Scientist: The target is the S4 domain-containing protein YaaA from Lactococcus: MQNYILFEEYITLGKLLKELGLIATGGQAKAFLAAHEGDVFYNHTPETRRGKKCWEGDLLEIPSLDVAVTFCLASKEEMAEHVAQKEEKMRVAALVKKMNEENKASKPAKKVAPRFPGRR

The starting nanobody, numbered sequentially rather than by an antibody scheme, is: QVQLQESGGGLVQAGGSLRLSCAASGRLSFVFKLAWFRQTPGKEREFVAAIGIFGGNTLYADSVKGRLTISRGNAKNTVSLQMNVLKPDDTAVYYCAAIGQGVGNPNYYWGQGTQVTVSS

A model of the two together, with the target as the first chain:
Amino acid sequence: MQNYILFEEYITLGKLLKELGLIATGGQAKAFLAAHEGDVFYNHTPETRRGKKCWEGDLLEIPSLDVAVTFCLASKEEMAEHVAQKEEKMRVAALVKKMNEENKASKPAKKVAPRFPGRR
Amino acid sequence: QVQLQESGGGLVQAGGSLRLSCAASGRLSFVFKLAWFRQTPGKEREFVAAIGIFGGNTLYADSVKGRLTISRGNAKNTVSLQMNVLKPDDTAVYYCAAIGQGVGNPNYYWGQGTQVTVSS
């Protein structure tokens, strides 16, 4: 059982599938849910809607993929860390956008690149 | 939090093999991926391989495809890196990582690292 931390009141099922790494883009959510029809359960009830809101204390299950996720509201401490990281992420995103406009000639395949918030 | 313990590093001749292992403990309900990274002196830590906890999906850096294999161990909280046809360029400290939620900027939890030295 995994615990997903909610920084807002809910997360939509489509966004969650992306967060869990089950789809690469939000646009893939409808195809994913159709392909897994009968294997996706929200609070033990079949679910097929990518717009389904997932709330604190609820349970999402996809048994064939060993998915079992419950949702937890962020603590005050977790929320403070999230806001601080979001502000830094927005500054970095603006810088990357400017750099990408200057470097339009190449689009290398994206890889998982670590960010080191702690130890080096 | 999450504690990670690597094992299996050492000295090996070029062309040889090693198997690294990592055991994770602690707040594992917030972990969505397990991974290996490596670092050589004077360089940034680089991604090697990752495995998701849902469905066992794997991702590899291009530099290691076909030679290094990430897998889950017998216990759900363990991950291994099988390293074949080792080259001197594979010499590094190898770090196990647990990766939390968040696309693009997840929280990382690091082990202490294990030295791999490949002699020519």
């Amino acid at each position: 059982m995994q615990n997903y931390i909610l920084f807002e009141e809910y997360i939509t099922l489509g966004k969650l599938l992306k967060e869990l790494g089950l789809i690469a883009t939000g646009g893939q959510a409808k195809a994913f849910l159709a392909a897994h029809e009968g294997d996706v359960f929200y609070n033990h009830t079949p679910e097929t809607r990518r717009g389904k809101k997932c709330w604190e204390g609820d349970l999402l299950e996809i048994p064939s993929l060993d998915v079992a996720v419950t949702f937890c509201l962020a603590s005050k401490e977790e929320m403070a860390e999230h806001v601080a990281q979001k502000e830094e992420k927005m500054r970095v995103a603006a810088l990357v956008k400017k750099m990408n406009e200057e470097n339009k000639a190449s689009k290398p395949a994206k890889k998982v690149a670590p960010r080191f918030p702690g130890r080096r | 939090q999450v504690q990670l313990q690597e094992s299996g590093g050492g000295l090996v001749q070029a062309g040889g093999s090693l198997r690294l292992s990592c055991a994770a403990s602690g707040r594992l309900s917030f972990v969505f991926k397990l991974a290996w990274f490596r670092q050589t002196p004077g360089k940034e830590r680089e991604f090697v391989a990752a495995i998701g906890i849902f469905g066992g999906n794997t991702l590899y850096a291009d530099s290691v495809k076909g030679r290094l294999t990430i897998s889950r161990g017998n216990a759900k909280n363990t991950v291994s890196l099988q390293m074949n046809v080792l080259k001197p360029d594979d010499t590094a400290v190898y770090y196990c990582a647990a990766i939390g939620q968040g696309v693009g900027n997840p929280n990382y939890y690091w082990g202490q690292g294990t030295q791999v030295t490949v002699s020519s």

Colleague: All structures and binding effects here are predicted; none is measured.

Scientist: The first trial is Y108F, in CDR3. What is the expected affinity change?

Colleague: A large decrease. Binder Tyr108 has no steady contact with the target, yet removing its hydroxyl leaves the nanobody without a reliable pose. The contacts don't explain this.

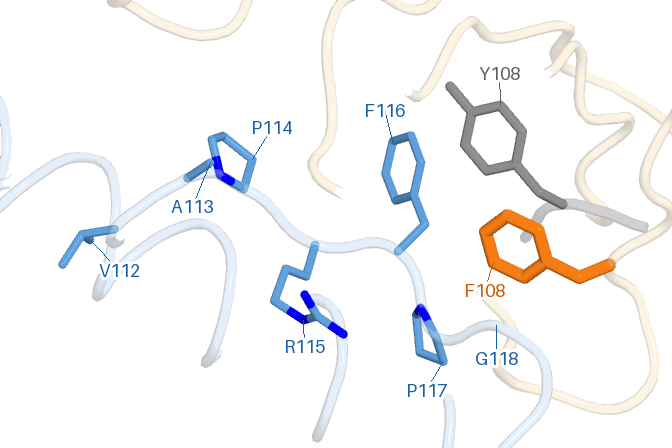
Y108F beside target residues Val112 to Gly118, with the old side chain gray, the new one orange and the target blue. Dashes in these pictures mark polar contacts in a single prediction; only those that persist from model to model count as bonds in the text.

Scientist: What is the expected binding outcome of F54Y, in CDR2?

Colleague: Probably diminished binding. Binder Phe54 rests against target Gln2, Leu20, Asp66 and Val67, while the tyrosine variant cannot be placed with confidence. The added hydroxyl may be hard to accommodate in this partly hydrophobic patch.

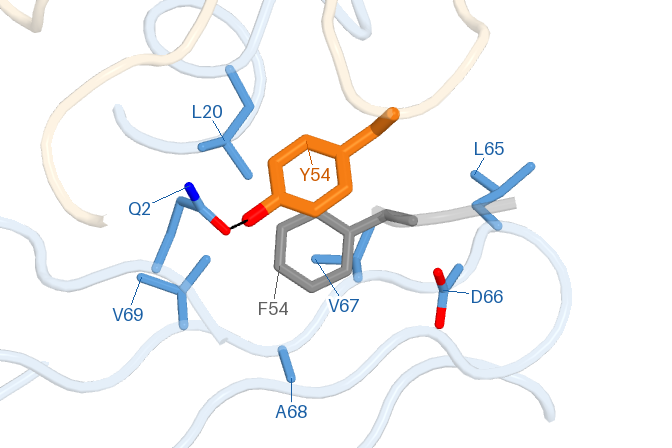
F54Y with target Gln2, Leu20 and Leu65 to Val69.

Scientist: What does V31A, in CDR1, do to affinity?

Colleague: It is predicted to lower it. Binder Val31 hydrogen-bonds to target Gln2 through its backbone, and with alanine the pose becomes uncertain. Alanine has the same backbone groups, so valine's branched side chain may help hold them in position.

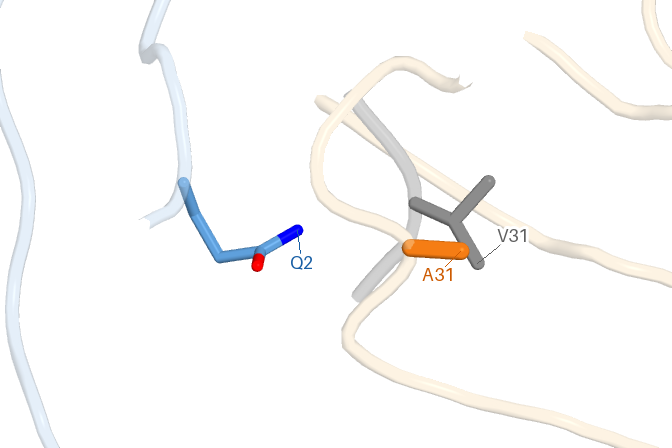
V31A overlaid on the earlier pose, with target Gln2.

Scientist: What affinity change is expected for N105Q, in CDR3?

Colleague: A large decrease. Binder Asn105 lies against Lys89 on a target helix. Glutamine keeps the amide but reaches one carbon farther, which may not fit here, and no dependable pose emerges.

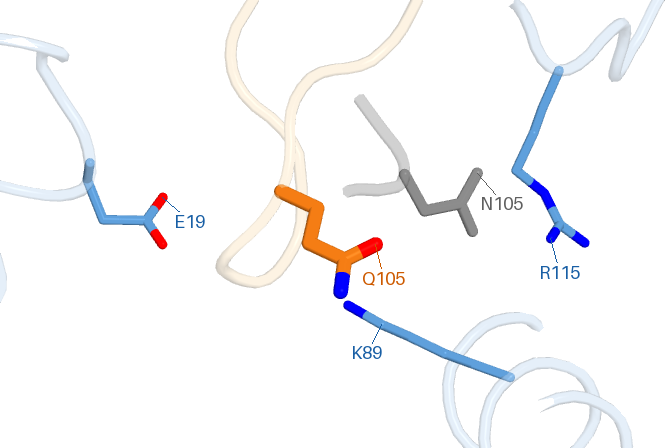
N105Q overlaid on the earlier pose, with target Glu19, Lys89 and Arg115.

Scientist: How is binding expected to fare with I53L, in CDR2?

Colleague: Probably much worse. Binder Ile53 touches target Gln2, whereas the leucine variant has no clear placement. The two side chains are the same size, so the branch point may matter, perhaps for positioning the neighbouring binder Phe54.

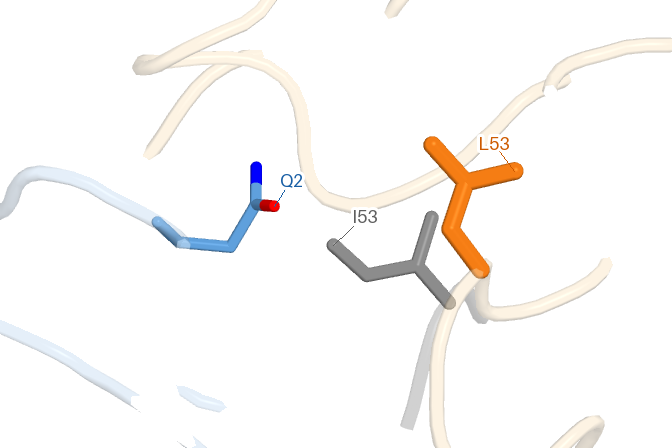
I53L overlaid on the earlier pose, with target Gln2.

Scientist: What does Q101F, in CDR3, do to affinity?

Colleague: It sharply lowers predicted affinity. Binder Gln101 lies along target Tyr4 and Ile5 and hydrogen-bonds to the Ile5 backbone. A phenyl ring cannot make that bond, which may be why the variant lacks a convincing pose.

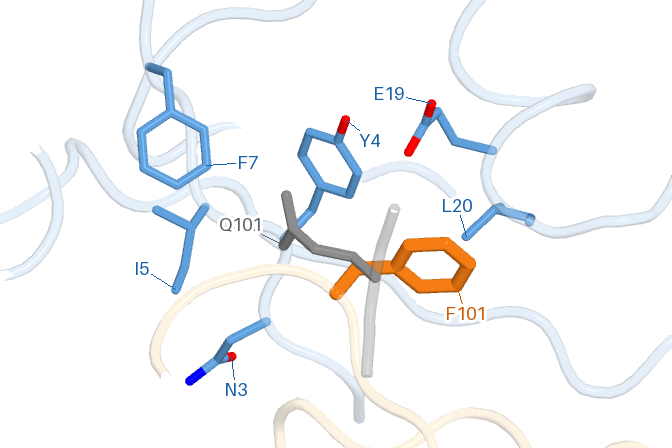
Q101F overlaid on the earlier pose, with target Asn3, Tyr4, Ile5 and Phe7.

Scientist: What is the expected affinity change for G102N, also in CDR3?

Colleague: An increase, making this the best design so far. Binder Gly102 has a backbone hydrogen bond to target Glu19, while Asn102 only grazes target Gln85. The nanobody shifts: its Phe32 gains contact with target Asn3, and its Asn105 leaves target Lys89. Replacing flexible glycine may favor a loop shape that seats the binder better overall.

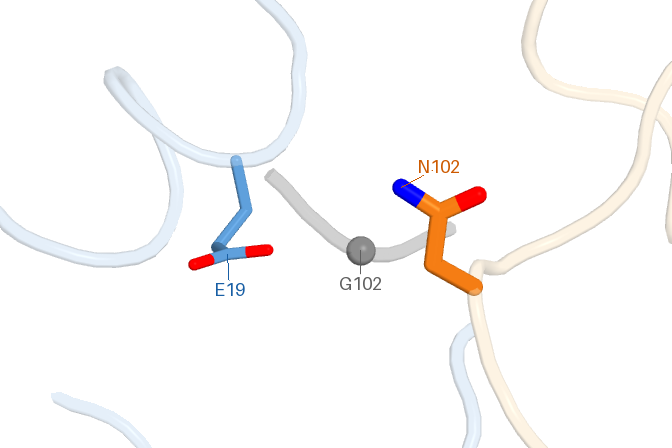
G102N with target Glu19.

Scientist: With G102N carried forward, what is the expected binding outcome of F54H?

Colleague: Probably greatly diminished binding. Binder Phe54 now reaches target Val69 as well as Gln2, Leu20, Asp66 and Val67. Histidine gives no reliable pose; its smaller, more polar ring likely suits the leucine and valines poorly.

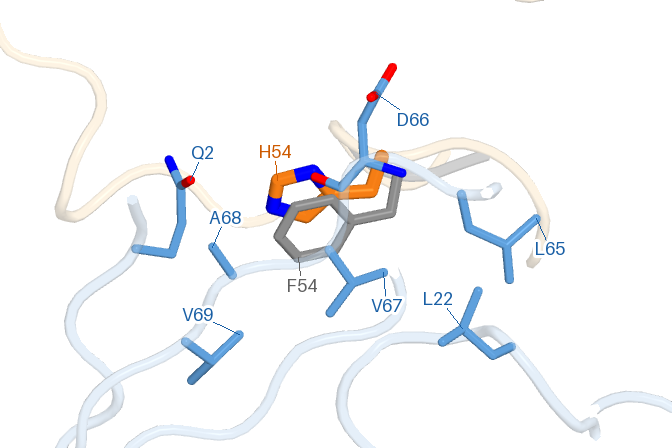
F54H overlaid on the earlier pose, with target Gln2, Leu22 and Leu65 to Val69.

Scientist: What does Q101M do to affinity?

Colleague: Predicted affinity falls steeply. Methionine is similar to glutamine in length and flexibility, but cannot replace the amide's hydrogen bond to the backbone of target Ile5, and the pose becomes doubtful. Together with Q101F, this suggests that hydrophobic contact alone is not enough here.

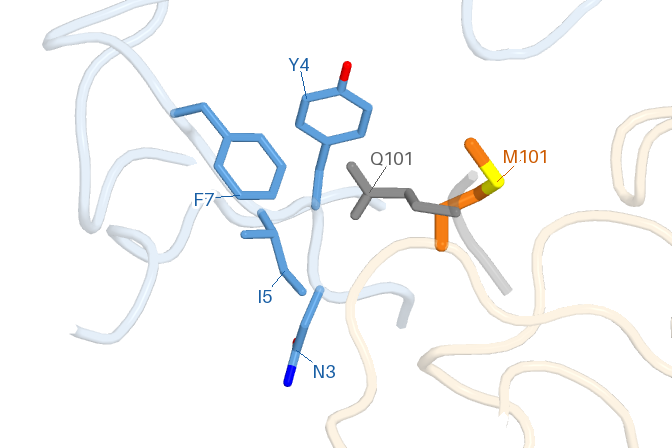
Q101M overlaid on the earlier pose, with target Asn3, Tyr4, Ile5 and Phe7.

Scientist: What affinity change is expected for L28P, in CDR1?

Colleague: A large decrease. The backbone of binder Leu28 hydrogen-bonds to target Gln2, and the proline variant has no well-defined placement. Proline lacks a backbone NH and restricts the loop's shape, either of which could disrupt that bond.

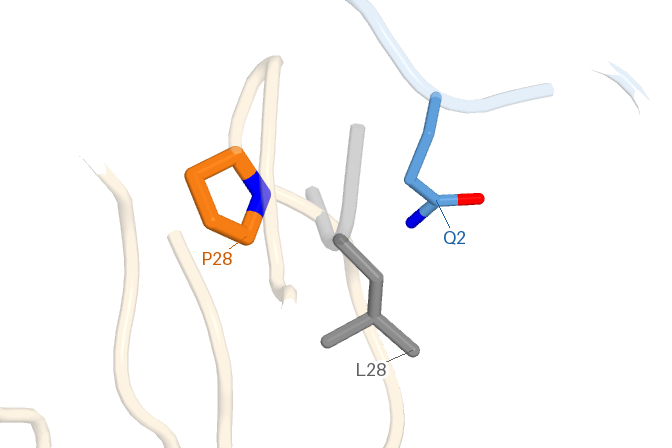
L28P overlaid on the earlier pose, with target Gln2.

Scientist: What is the expected binding outcome of F54L?

Colleague: Probably much weaker binding. Leucine is hydrophobic, but likely cannot cover target Leu20, Val67 and Val69 as the broad ring of binder Phe54 does. No trustworthy pose results.

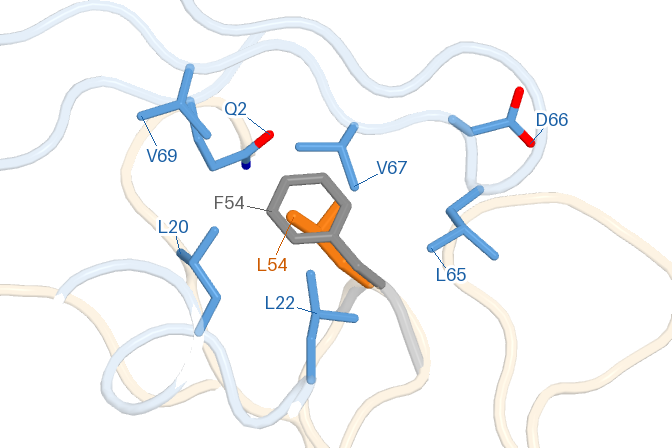
F54L overlaid on the earlier pose, with target Gln2, Leu20, Asp66, Val67 and Val69.

Scientist: What do N57I in CDR2 and G104H in CDR3 do to affinity together?

Colleague: They are predicted to raise it, and this becomes the best design so far. Binder Asn57 meets a target loop, pairing backbones with Gly21, hydrogen-bonding to the Ile23 backbone and touching Ala24. In the shifted pose, Ile57 keeps the Gly21 bond, loses the Ile23 bond and nestles against all three residues, plausibly a good match for their nonpolar surface.

Binder Gly104 only brushes target Glu81 and Gln85, and His104 just skims Gln85. The contacts point toward N57I, but this trial cannot separate the two edits.

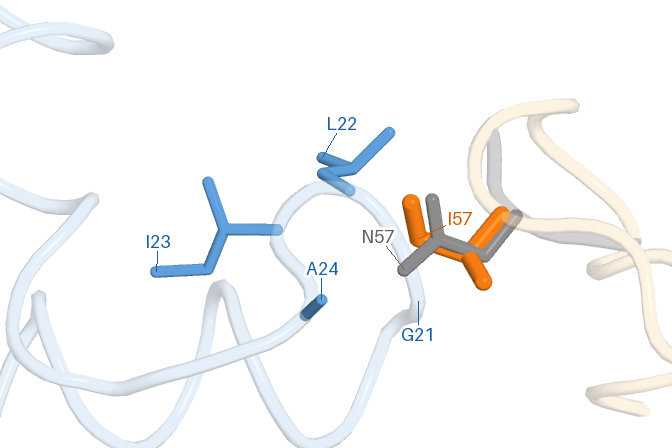
N57I with target Gly21, Leu22, Ile23 and Ala24.

Scientist: Keeping both, what is the expected affinity change for F32Q, in CDR1?

Colleague: A large decrease. Binder Phe32 spans Gln2, Asn3 and Tyr4 on the target's first strand and Leu20 on a target helix. Glutamine leaves the pose unresolved, presumably because a flexible polar chain cannot replace that flat hydrophobic face.

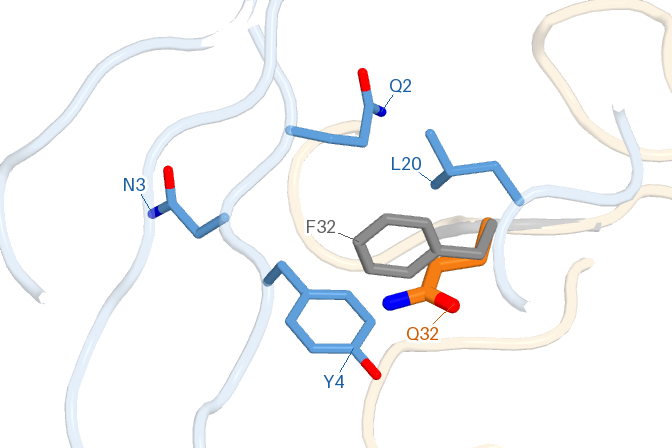
F32Q overlaid on the earlier pose, with target Gln2, Asn3, Tyr4 and Leu20.

Scientist: How is binding expected to fare with F54I?

Colleague: Probably far worse. Isoleucine gives no credible pose in place of the ring's contacts around target Leu20, Val67 and Val69. Since tyrosine, histidine and leucine also lose, this patch seems to need a side chain that is both aromatic and nonpolar.

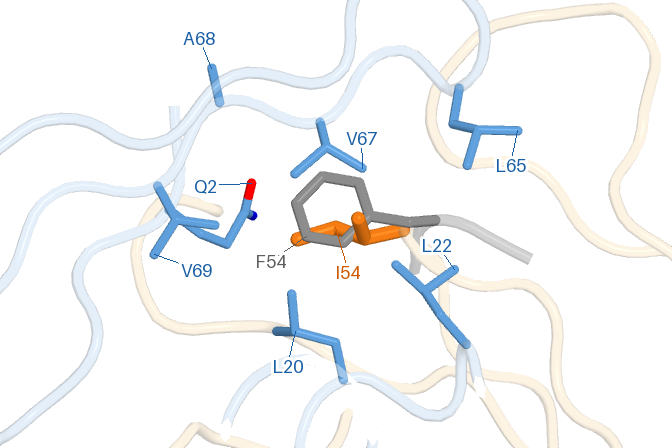
F54I overlaid on the earlier pose, with target Gln2, Leu20, Leu22, Val67 and Val69.

Scientist: What does F30Y, in CDR1, do to affinity?

Colleague: It raises predicted affinity, giving the best design so far. Binder Tyr30 sits against target Asn3 and Ile5, just as Phe30 does. The pose adjusts, and binder Asn102 gains a backbone hydrogen bond to target Gln85. The new hydroxyl shows no hydrogen bond to the target, so the benefit may be indirect.

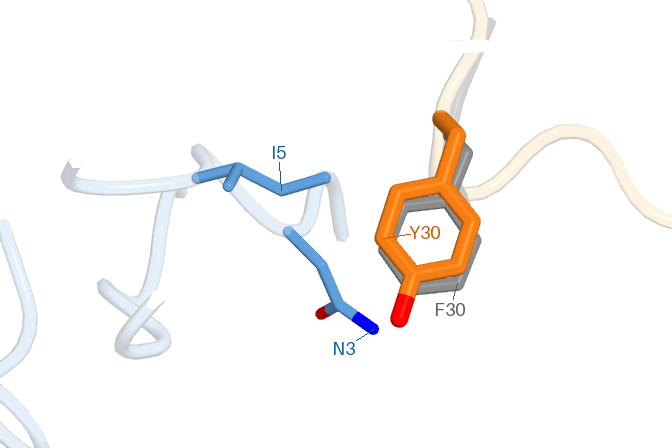
F30Y with target Asn3 and Ile5.

Scientist: With F30Y retained, what is the expected affinity change for I57N, which restores the original residue?

Colleague: A large decrease. The nanobody shifts, and its Asn57 touches only target Gly21, without the backbone bond or the contacts with target Ile23 and Ala24. Because binder His104 stays, this isolates position 57 and supports the value of isoleucine in this design. The separate effect of G104H remains unknown.

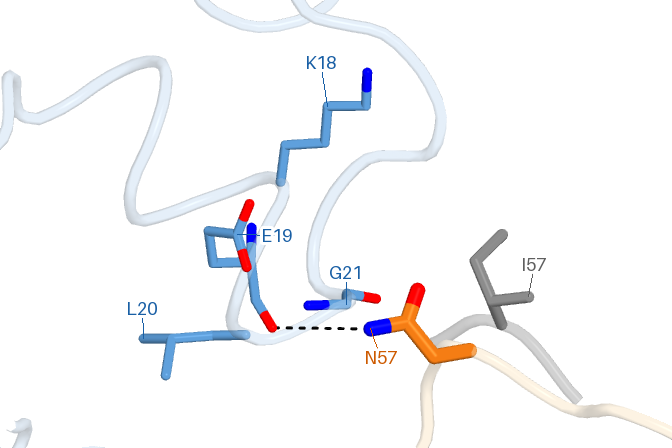
I57N with the earlier binder overlaid on the new pose, beside target Lys18 to Gly21.

Scientist: Which design is best overall?

Colleague: The one with F30Y, N57I, G102N and G104H, which has a confidently modelled interface and is predicted to bind far better than the start: QVQLQESGGGLVQAGGSLRLSCAASGRLSYVFKLAWFRQTPGKEREFVAAIGIFGGITLYADSVKGRLTISRGNAKNTVSLQMNVLKPDDTAVYYCAAIGQNVHNPNYYWGQGTQVTVSS

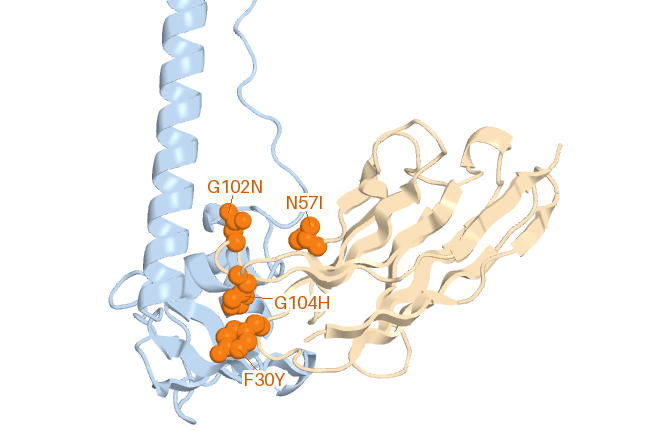
The whole final complex, with the target pale blue, the binder pale orange and side chains that differ from the start as orange spheres.

Scientist: What does this target want from a binder?

Colleague: The predictions favor a close grip on the target's first strand, Gln2 to Ile5. Binder Leu28, Ser29 and Val31 supply backbone hydrogen bonds, Tyr30 and Phe32 supply aromatic faces, and Gln101 offers an amide to the target's Ile5 backbone.

In CDR2, they favor a plain phenyl ring at 54, against target Leu20, Val67 and Val69, and hydrophobic isoleucine over asparagine at 57, against the target's Gly21 to Ala24 loop. In CDR3, they prefer asparagine to glycine at 102, near target Gln85, while binder Val103 and His104 end up against target Phe7 and Ile5 respectively.

They argue against replacing the binder's Phe54 ring or adding a hydroxyl to it, and against glutamine at 32, hydrophobic replacements at 101 and proline at 28. Even the mild-looking V31A, I53L, N105Q and Y108F lower predicted binding, so a residue with little or no target contact is not necessarily free to change.